Reading an antibody interface on a bacterial cold-shock domain

The target is a bacterial protein with a cold-shock domain (CSD), a small fold known for binding single-stranded nucleic acids. The binder is an antibody Fv.

Target: MKGKIKRLIRERGFGFITAEDDKEVFFHRSALAEEDFDALEEGTSVEFNLEEGPKGSRAVSVRVDS

Starting Fv: VH: EVQLLESGPGLVKPSQTLSLTCTVSGGSISSDGYDWSWIRQHPGKGLEWIGYIIIDVEDFYNPSLKSRVAMSVDTSKNQFSLTLSSVTAADTAVYYCARVYSRLGYIDIWGQGTLVTVSS VL: DIQMTQSPSSLSASVGDRVTIACRASQSVRKFLNWYQQKPGKAPKLLIYAASNLESGVPSRFSGSGSGTDFTLTISSVRPEDFATYFCQQGFNLPFTFGQGTKVDIK

Folding the sequences together gives this model.
């Protein structure tokens, strides 16, 4: 799936992606494939997979889309 | 000074549910920048992270424990809790609650630990 | 899961010795490597966070170094109160994982 980073909660190590269907998807910094969380910017285009978590779907294997 | 204290039964029978509560004192469980975790220490096997709670956001559980684990928060009592269902002797351990500094993934405060024995 | 391997599993030292403990991660954990001290019957206590930062109240004889996959905890001159078990832990990926521990005994 594709989306854009909407919010980064840097002090907590997580953020949210607006997916191409306009849904907001949570991701944790550990879901980043190769990027440094501290170097990410809001508005960056990303590609990711969905994983089923305890409270619903969340993003995993998040990577910057070039 | 923030302190964490585990409470719950020290003896649980096989196939039953283990339930533990961590009481946070000297600070708020809702403090910004921290997440709340359970860790256990098996006799002779070392330390295993059970999971953690990002309050009002998300929970993460160790895949090795899968659907047997649930965690919850009671902010009015400044407490968070662990349940582990269908226990066996392999779940015998000292259980610690812990405060995690979210950004860097380190545990800055451990509870004192509580031994839970799973035995007939 | 990221596997954490400590070496040695145990060692004996005399008071005043320099002690070094290695921790190796199965893949890069960048700076997200933490060290804990545990004495018998007690909870672990944070010593070093993010590879090299000394936790408040920890004596300056403790130091940490490394990045990526290879990390070291050093006690420059071991004291009687330092005889304990030491654990490394990665906080980079979930699940958090720990090394198996290194027991430091008096010789």
């Amino acid at each position: 799936m594709k989306g854009k980073i909407k919010r980064l909660i840097r002090e907590r190590g997580f953020g949210f992606i607006t997916a191409e269907d306009d849904k907001e998807v949570f991701f944790h910094r550990s879901a980043l494939a190769e990027e440094d969380f501290d170097a990410l910017e809001e508005g960056t285009s990303v590609e990711f997979n969905l994983e089923e978590g305890p409270k619903g779907s969340r993003a995993v294997s998040v990577r910057v889309d070039s | 000074e923030v302190q964490l204290l585990e409470s719950g039964p020290g003896l649980v029978k096989p196939s039953q549910t283990l339930s533990l509560t961590c009481t946070v004192s000297g600070g708020s469980i809702s403090s910004d920048g921290y997440d709340w975790s359970w860790i256990r220490q098996h006799p002779g096997k070392g330390l295993e992270w059970i999971g953690y709670i990002i309050i009002d956001v998300e929970d993460f559980y160790n895949p090795s424990l899968k659907s047997r684990v649930a965690m919850s928060v009671d902010t009015s009592k400044n407490q968070f809790s662990l349940t582990l269902s269908s226990v066996t002797a392999a779940d015998t351990a000292v259980y610690y609650c812990a405060r995690v500094y979210s950004r860097l993934g380190y545990i800055d405060i451990w509870g004192q630990g509580t031994l839970v024995t799973v035995s007939s | 899961d990221i596997q954490m391997t400590q070496s040695p599993s145990s060692l004996s030292a005399s008071v005043g010795d320099r002690v070094t403990i290695a921790c190796r991660a199965s893949q890069s954990v960048r700076k997200f490597l933490n060290w804990y001290q545990q004495k018998p019957g007690k909870a672990p206590k944070l010593l070093i966070y993010a590879a090299s930062n000394l936790e408040s109240g920890v004596p300056s004889r403790f130091s940490g170094s490394g990045s990526g996959t290879d990390f070291t905890l050093t006690i420059s001159s071991v004291r009687p109160e330092d005889f304990a078990t030491y654990f490394c832990q990665q906080g980079f990926n979930l699940p958090f994982t720990f090394g198996q521990g290194t027991k430091v005994d008096i010789k």

The site spans strand residues Phe14, Phe26, His28 and Arg58, helical residues Arg29, Ser30 and Asp38, and loops at Arg10–Arg12, Glu34–Asp36 and Pro54–Lys55. Numbering runs sequentially along each chain; antibody residues are marked VH or VL, and unmarked ones are the target's.

Every structure and verdict here comes from computation, with no affinity measured. Each mutant is compared with the template, the best design so far.

1. VH D32R reverses a charge in CDR-H1, where the aspartate sits near the like-charged Glu11. The swap is predicted to weaken binding. The arginine does form a salt bridge with Glu11, but Arg29 loses its packing with VL Phe32 and its hydrogen bonds to the backbones of VH Arg103 and VL Phe92. Those losses probably outweigh the new ion pair, and the starting design remains the template.

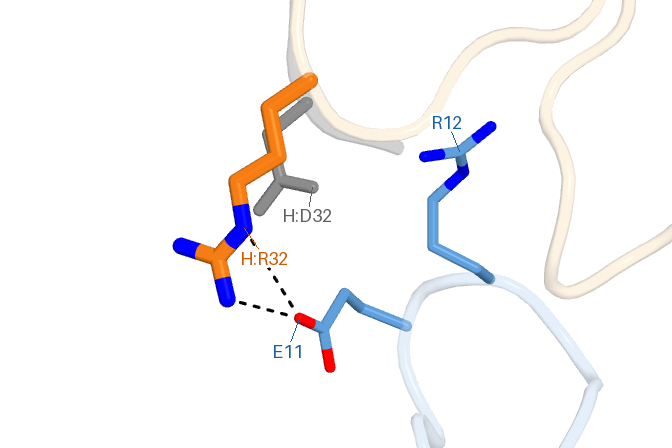
VH D32R beside Glu11 and Arg12, with the old side chain gray, the new one orange and target residues blue. Only one of the repeated predictions is pictured each time, with dashes for its possible hydrogen bonds; the description keeps to bonds found in a majority of the models.

2. VH G33D and D59S come with VL G91D and F92L. VH Gly33 grazes Glu11 and Arg12, while VH Asp59 lies against Pro54, pairs with Lys55 and makes a backbone hydrogen bond to Arg58. Both VL residues bond to Arg29 through their backbones. Predicted binding weakens sharply, so the template stays. No reliable pose emerges; losing the charge opposite Lys55 is one possible cause.

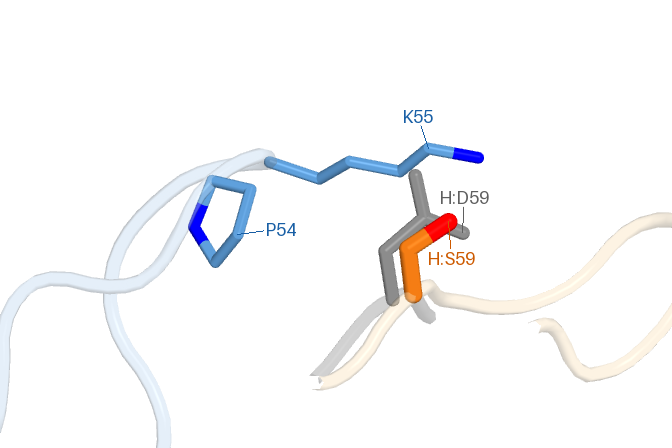
VH D59S near Pro54 and Lys55, overlaid on the template's pose.

3. VH Y34F and S102A join VL L94F. VH Tyr34 brushes Arg12, VH Ser102 rests on Arg12 with a backbone hydrogen bond to Arg29, and VL Leu94 contacts His28. The set is predicted to strengthen binding and becomes the template. Both VH positions keep their contacts, suggesting their hydroxyls are dispensable, while VL Phe94 only skims Ser30. The contacts don't explain the gain.

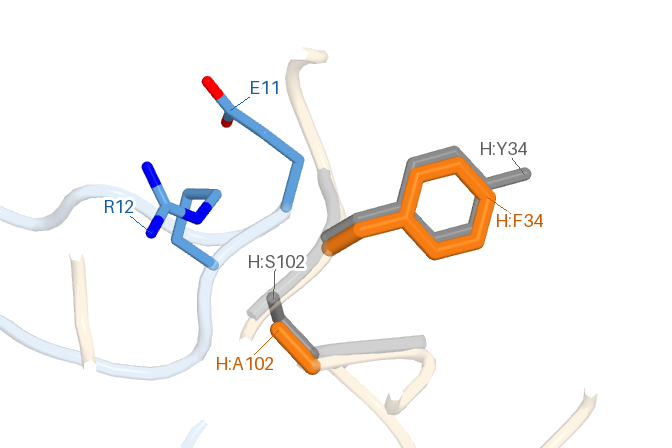
VH S102A and Y34F with Glu11 and Arg12.

4. VH Y52R is combined with VL F32W and F92Y. VH Tyr52 lightly touches His28, VL Phe32 lies against Arg29, and the VL Phe92 backbone bonds to that same arginine. These swaps are predicted to weaken binding greatly and are dropped. The model finds no dependable pose. Tryptophan might crowd Arg29, or the added positive charge might suit this basic region poorly.

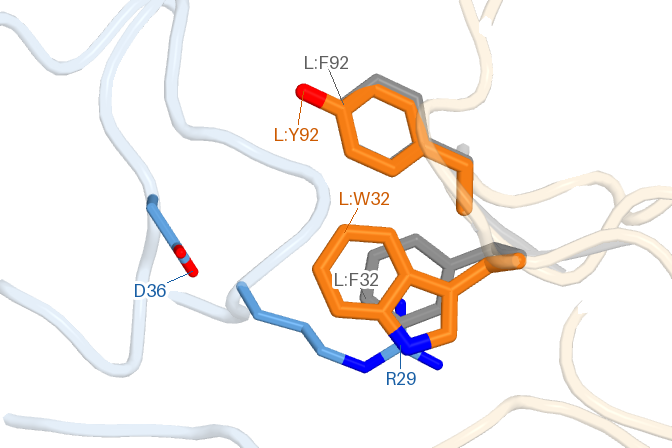
VL F92Y and F32W near Arg29 and Asp36, overlaid on the template's pose.

5. VH E58D shortens an acid that packs against Phe26 and Arg58 and forms a salt bridge with the latter. With it come VL L33F, at a position without steady target contact, and VL G91A, whose backbone bonds to Arg29. Binding is predicted to strengthen, and all three swaps enter the template.

Each position keeps its role. Elsewhere, VH Asp59 regains Lys55, VL Lys31 pairs with Asp38 and VL Phe94 settles on His28, although VH Val57 leaves Phe14 and VH Ala102 loses its bond to Arg29. Better charge pairing may be responsible, but no single swap can take the credit.

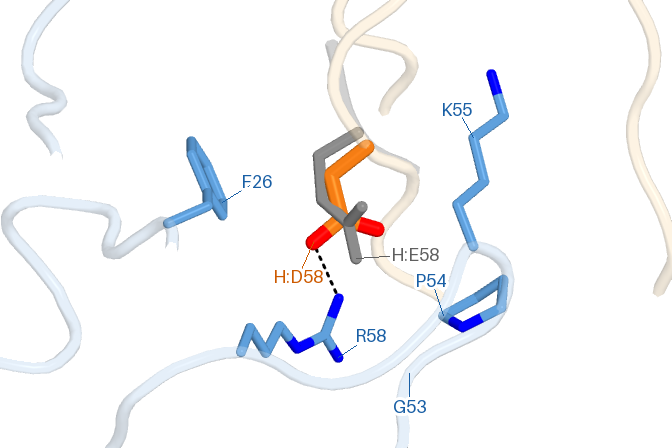
VH E58D with Phe26, Pro54, Lys55 and Arg58.

6. VH A102L and L104Y accompany VL F94Y and F96G. VH Ala102 sits against Arg12 and VL Phe94 against His28, while VH Leu104 and VL Phe96 just reach Arg29. Predicted binding is much weaker, leaving the template unchanged. Without a trustworthy pose, I can only suggest that enlarging CDR-H3 residues while removing a CDR-L3 ring distorts the surface that receives Arg29.

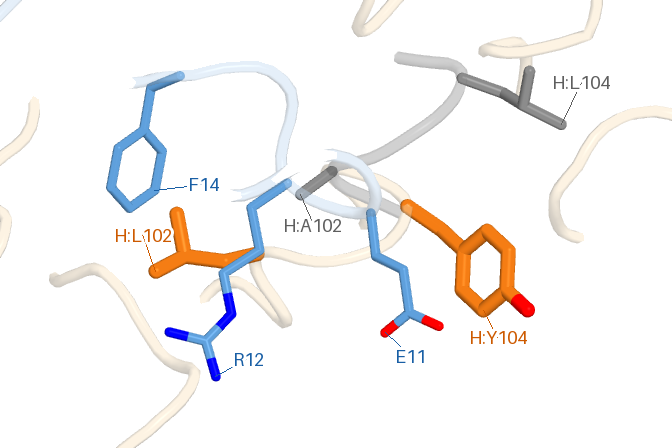
VH A102L and L104Y near Glu11, Arg12 and Phe14.

7. VH D59T and L104F are paired with VL F92I. VH Asp59 engages Pro54, Lys55 and Arg58; VH Leu104 grazes Arg29, and VL Phe92 grazes Arg29 and Ser30. The mutant is predicted to weaken binding substantially and is set aside. Its placement is uncertain. Like serine in mutant 2, threonine cannot form a salt bridge with Lys55, though the other swaps could also be responsible.

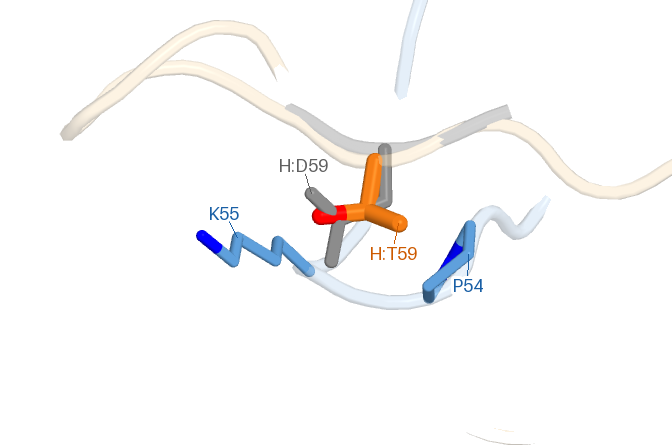
VH D59T near Pro54 and Lys55, overlaid on the template's pose.

8. VH G33Y, D35Y and R103E come with VL F32D. VH Gly33 skims Arg12, VH Asp35 makes a salt bridge with it in the starting model, VH Arg103 lies along Glu11, and VL Phe32 contacts Arg29. A large weakening is predicted, so none is kept. There is no convincing pose, but an acid facing Glu11 and the loss of a ring against Arg29 are both plausible costs.

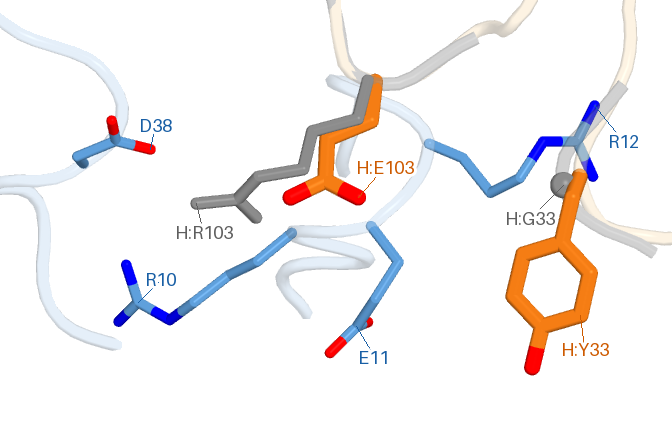
VH R103E and G33Y near Arg10, Glu11, Arg12 and Asp38, overlaid on the template's pose.

9. VH G33N and I54L join VL A91S. VH Gly33 lightly contacts Arg12, VH Ile54 rests on Phe14, and the VL Ala91 backbone bonds to Arg29. Predicted binding is essentially unchanged, and the template stands. The asparagine brushes Glu11, the leucine reaches Phe26 as well as Phe14, and the serine preserves the backbone bond. Further contacts appear at Arg12, Phe14 and Arg29 without a net benefit, so these modest changes seem merely tolerated.

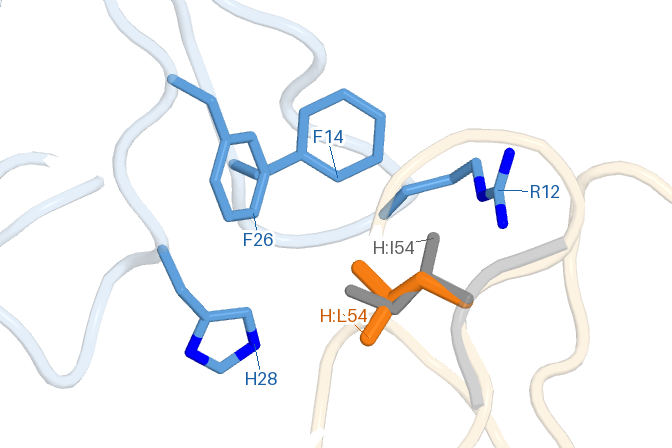
VH I54L with Arg12, Phe14, Phe26 and His28.

10. VH I54F and G105W are combined with VL R30N. VH Ile54 contacts Phe14, VH Gly105 just reaches Arg29, and VL Arg30 packs and forms a salt bridge with Asp36. This combination is predicted to weaken binding severely and is discarded. No pose is well defined. The new rings may not fit, and asparagine lacks the charge to complement Asp36.

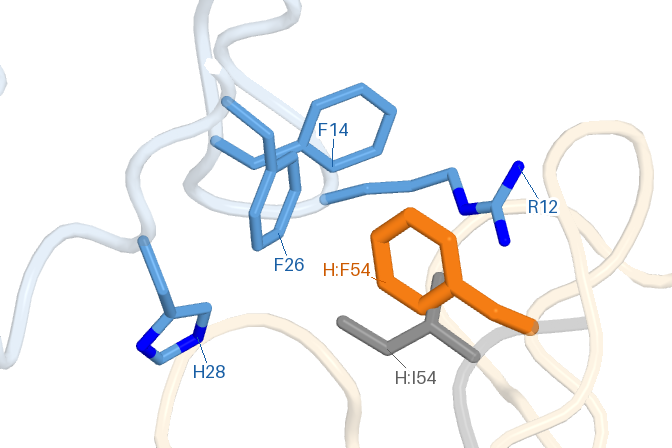
VH I54F with Arg12, Phe14, Phe26 and His28.

11. VH G33R, D58E and F60L accompany VL F92V. VH Gly33 grazes Arg12, VH Asp58 contacts Phe26 and pairs with Arg58, VH Phe60 spans Phe26, His28 and Arg58, and VL Phe92 skims Arg29 and Ser30. The prediction is about level with the template, which is retained.

Glutamate keeps the salt bridge, suggesting either acid can serve, and VH Arg33 and VL Val92 stay peripheral. VH Leu60 gives up Phe26 and VL Phe94 leaves His28. Contacts gained by VH Ile54 with His28, VH Val57 with Phe14 and VH Ala102 with Arg29 may compensate.

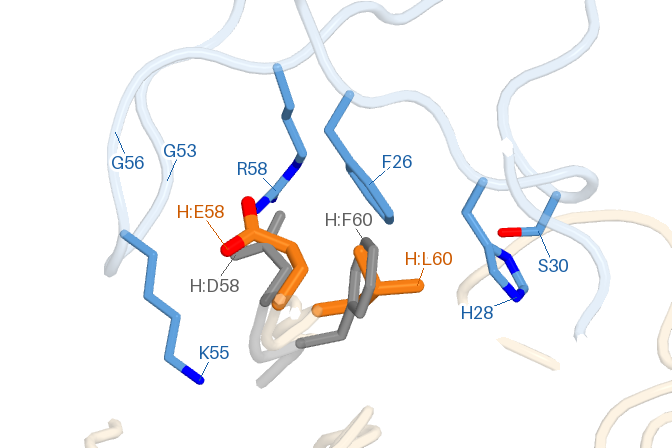
VH D58E and F60L with Phe26, His28, Lys55 and Arg58.

12. VH D58W, D59E, Y61N and G105Q change together. The two aspartates pair with Arg58 and Lys55 respectively, VH Tyr61 lies on Pro54, and VH Gly105 brushes Arg29. Binding is predicted to weaken drastically, and the template stays.

Tryptophan spreads over Phe26 and Lys55 through Arg58, and glutamine hydrogen-bonds to Arg29. However, both salt bridges disappear, as does the backbone bond to Arg58, and VH Asn61 hardly reaches Pro54. Extra packing apparently cannot replace well-placed charges, and even an acid at VH 59 does not guarantee the pairing.

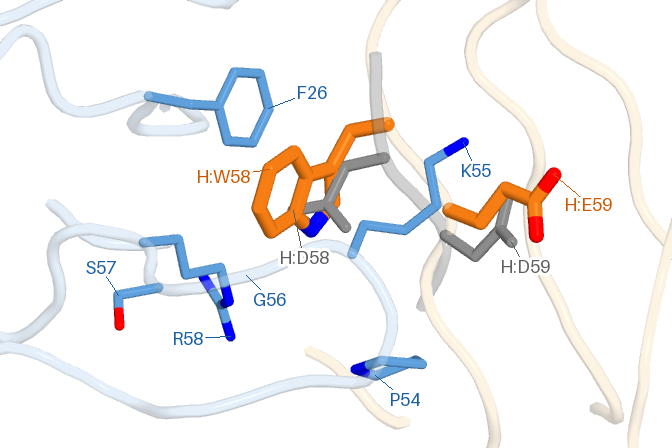
VH D58W and D59E with Phe26 and the stretch from Pro54 to Arg58.

13. VH I54R and D59L come with VL F32D and A91N. VH Ile54 sits on Phe14, VH Asp59 engages Pro54, Lys55 and Arg58, and the VL residues meet Arg29 through packing and a backbone bond, respectively. The model predicts far weaker binding, so the swaps are dropped. It offers no reliable pose. Putting charge against Phe14 while removing it opposite Lys55 probably mismatches both patches.

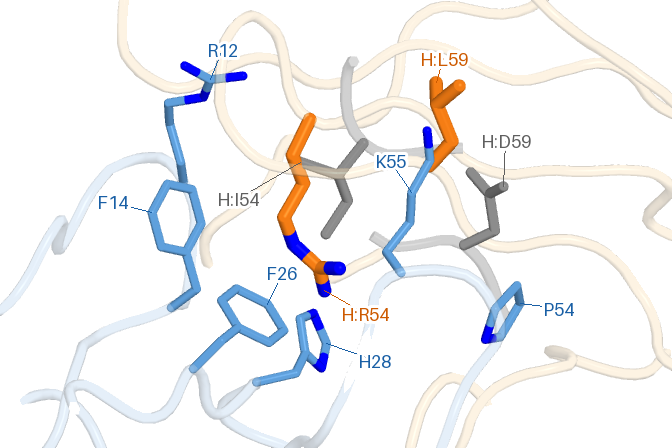
VH I54R and D59L near Phe14, Phe26, Pro54 and Lys55.

14. VH D32R, V57I and Y101F join VL F32Y. In this template VH Asp32 pairs with Arg12, VH Val57 contacts Phe26, VH Tyr101 has no steady target contact, and VL Phe32 lies against Arg29. Together they are predicted to strengthen binding, making this the template.

Isoleucine's extra carbon lets it cover both Phe14 and Phe26, a plausible gain, while VH Phe101 stays clear of the target. VH Arg32 pairs with Glu11 as in mutant 1, but this time the ring at VL 32 stays on Arg29. The arginine may depend on its background, or the other swaps may offset its cost.

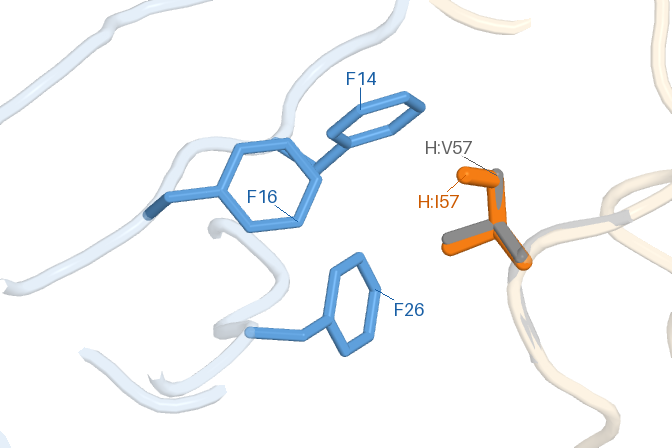
VH V57I with Phe14, Phe16 and Phe26.

15. VL F92L alone replaces a ring that only skims Arg29 and Ser30. The swap is predicted to strengthen binding and is kept. Leucine touches them just as lightly, but neighboring VL Asn93 gains a hydrogen bond to the Ser30 backbone. The smaller side chain perhaps lets CDR-L3 settle more favorably. This swap also appears in mutant 2, showing how little a group's result says about one member.

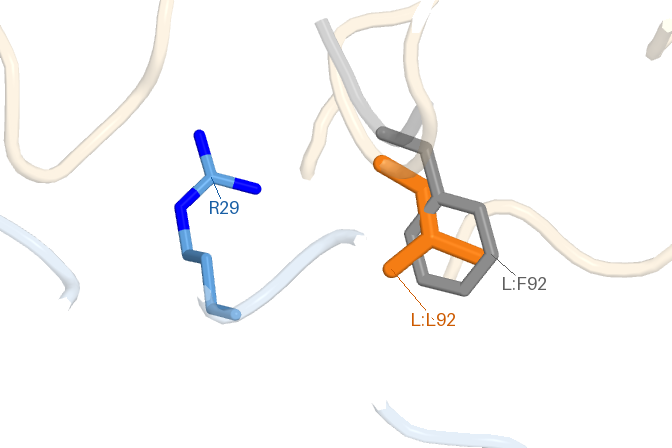
VL F92L beside Arg29.

Mutant 15 is the best design overall, predicted to bind far more strongly than the start, with a confidently modelled interface. It carries VH D32R, Y34F, V57I, E58D, Y101F and S102A, plus VL F32Y, L33F, G91A, F92L and L94F.

Final Fv: VH: EVQLLESGPGLVKPSQTLSLTCTVSGGSISSRGFDWSWIRQHPGKGLEWIGYIIIDIDDFYNPSLKSRVAMSVDTSKNQFSLTLSSVTAADTAVYYCARVFARLGYIDIWGQGTLVTVSS VL: DIQMTQSPSSLSASVGDRVTIACRASQSVRKYFNWYQQKPGKAPKLLIYAASNLESGVPSRFSGSGSGTDFTLTISSVRPEDFATYFCQQALNFPFTFGQGTKVDIK

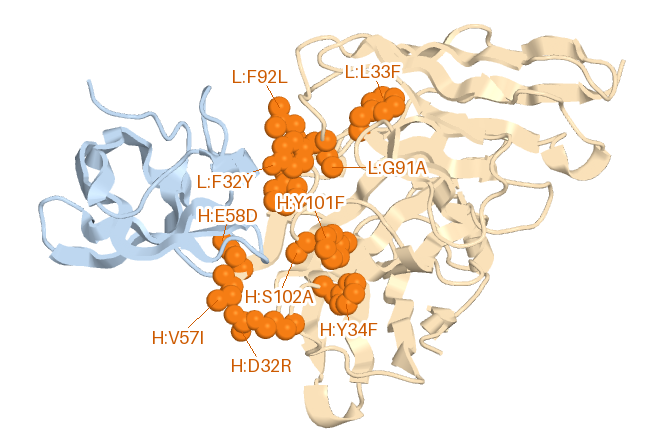
The final complex, with the target pale blue, the binder pale orange and side chains that differ from the start as orange spheres.

So what does this target want? The predictions favor a CDR-H2 that covers Phe14, Phe26 and His28 with hydrophobic side chains: aliphatic at VH 54 and 57, and phenylalanine at VH 60, where leucine appears tolerable. Alongside, they favor an acid at VH 58 for Arg58, aspartate at VH 59 for Lys55, and tyrosine at VH 61 against Pro54.

Around Arg29, they favor an aromatic ring at VL 32, a small residue at VL 91, and an undisturbed VH 103 backbone. Leucine at VL 92 is the only improvement isolated by a single swap. The best design also places VL Asn93 at Ser30, VL Phe94 on His28, a small VH 102 against Arg12, and arginines at VH 103 and VL 30 facing Glu11 and Asp36.

The predictions disfavor removing the CDR-H2 acids, adding bulk to CDR-H3, and gaining an outlying salt bridge at the expense of the Arg29 contacts. The first two cautions rest on grouped swaps, so the blame on any one position remains tentative.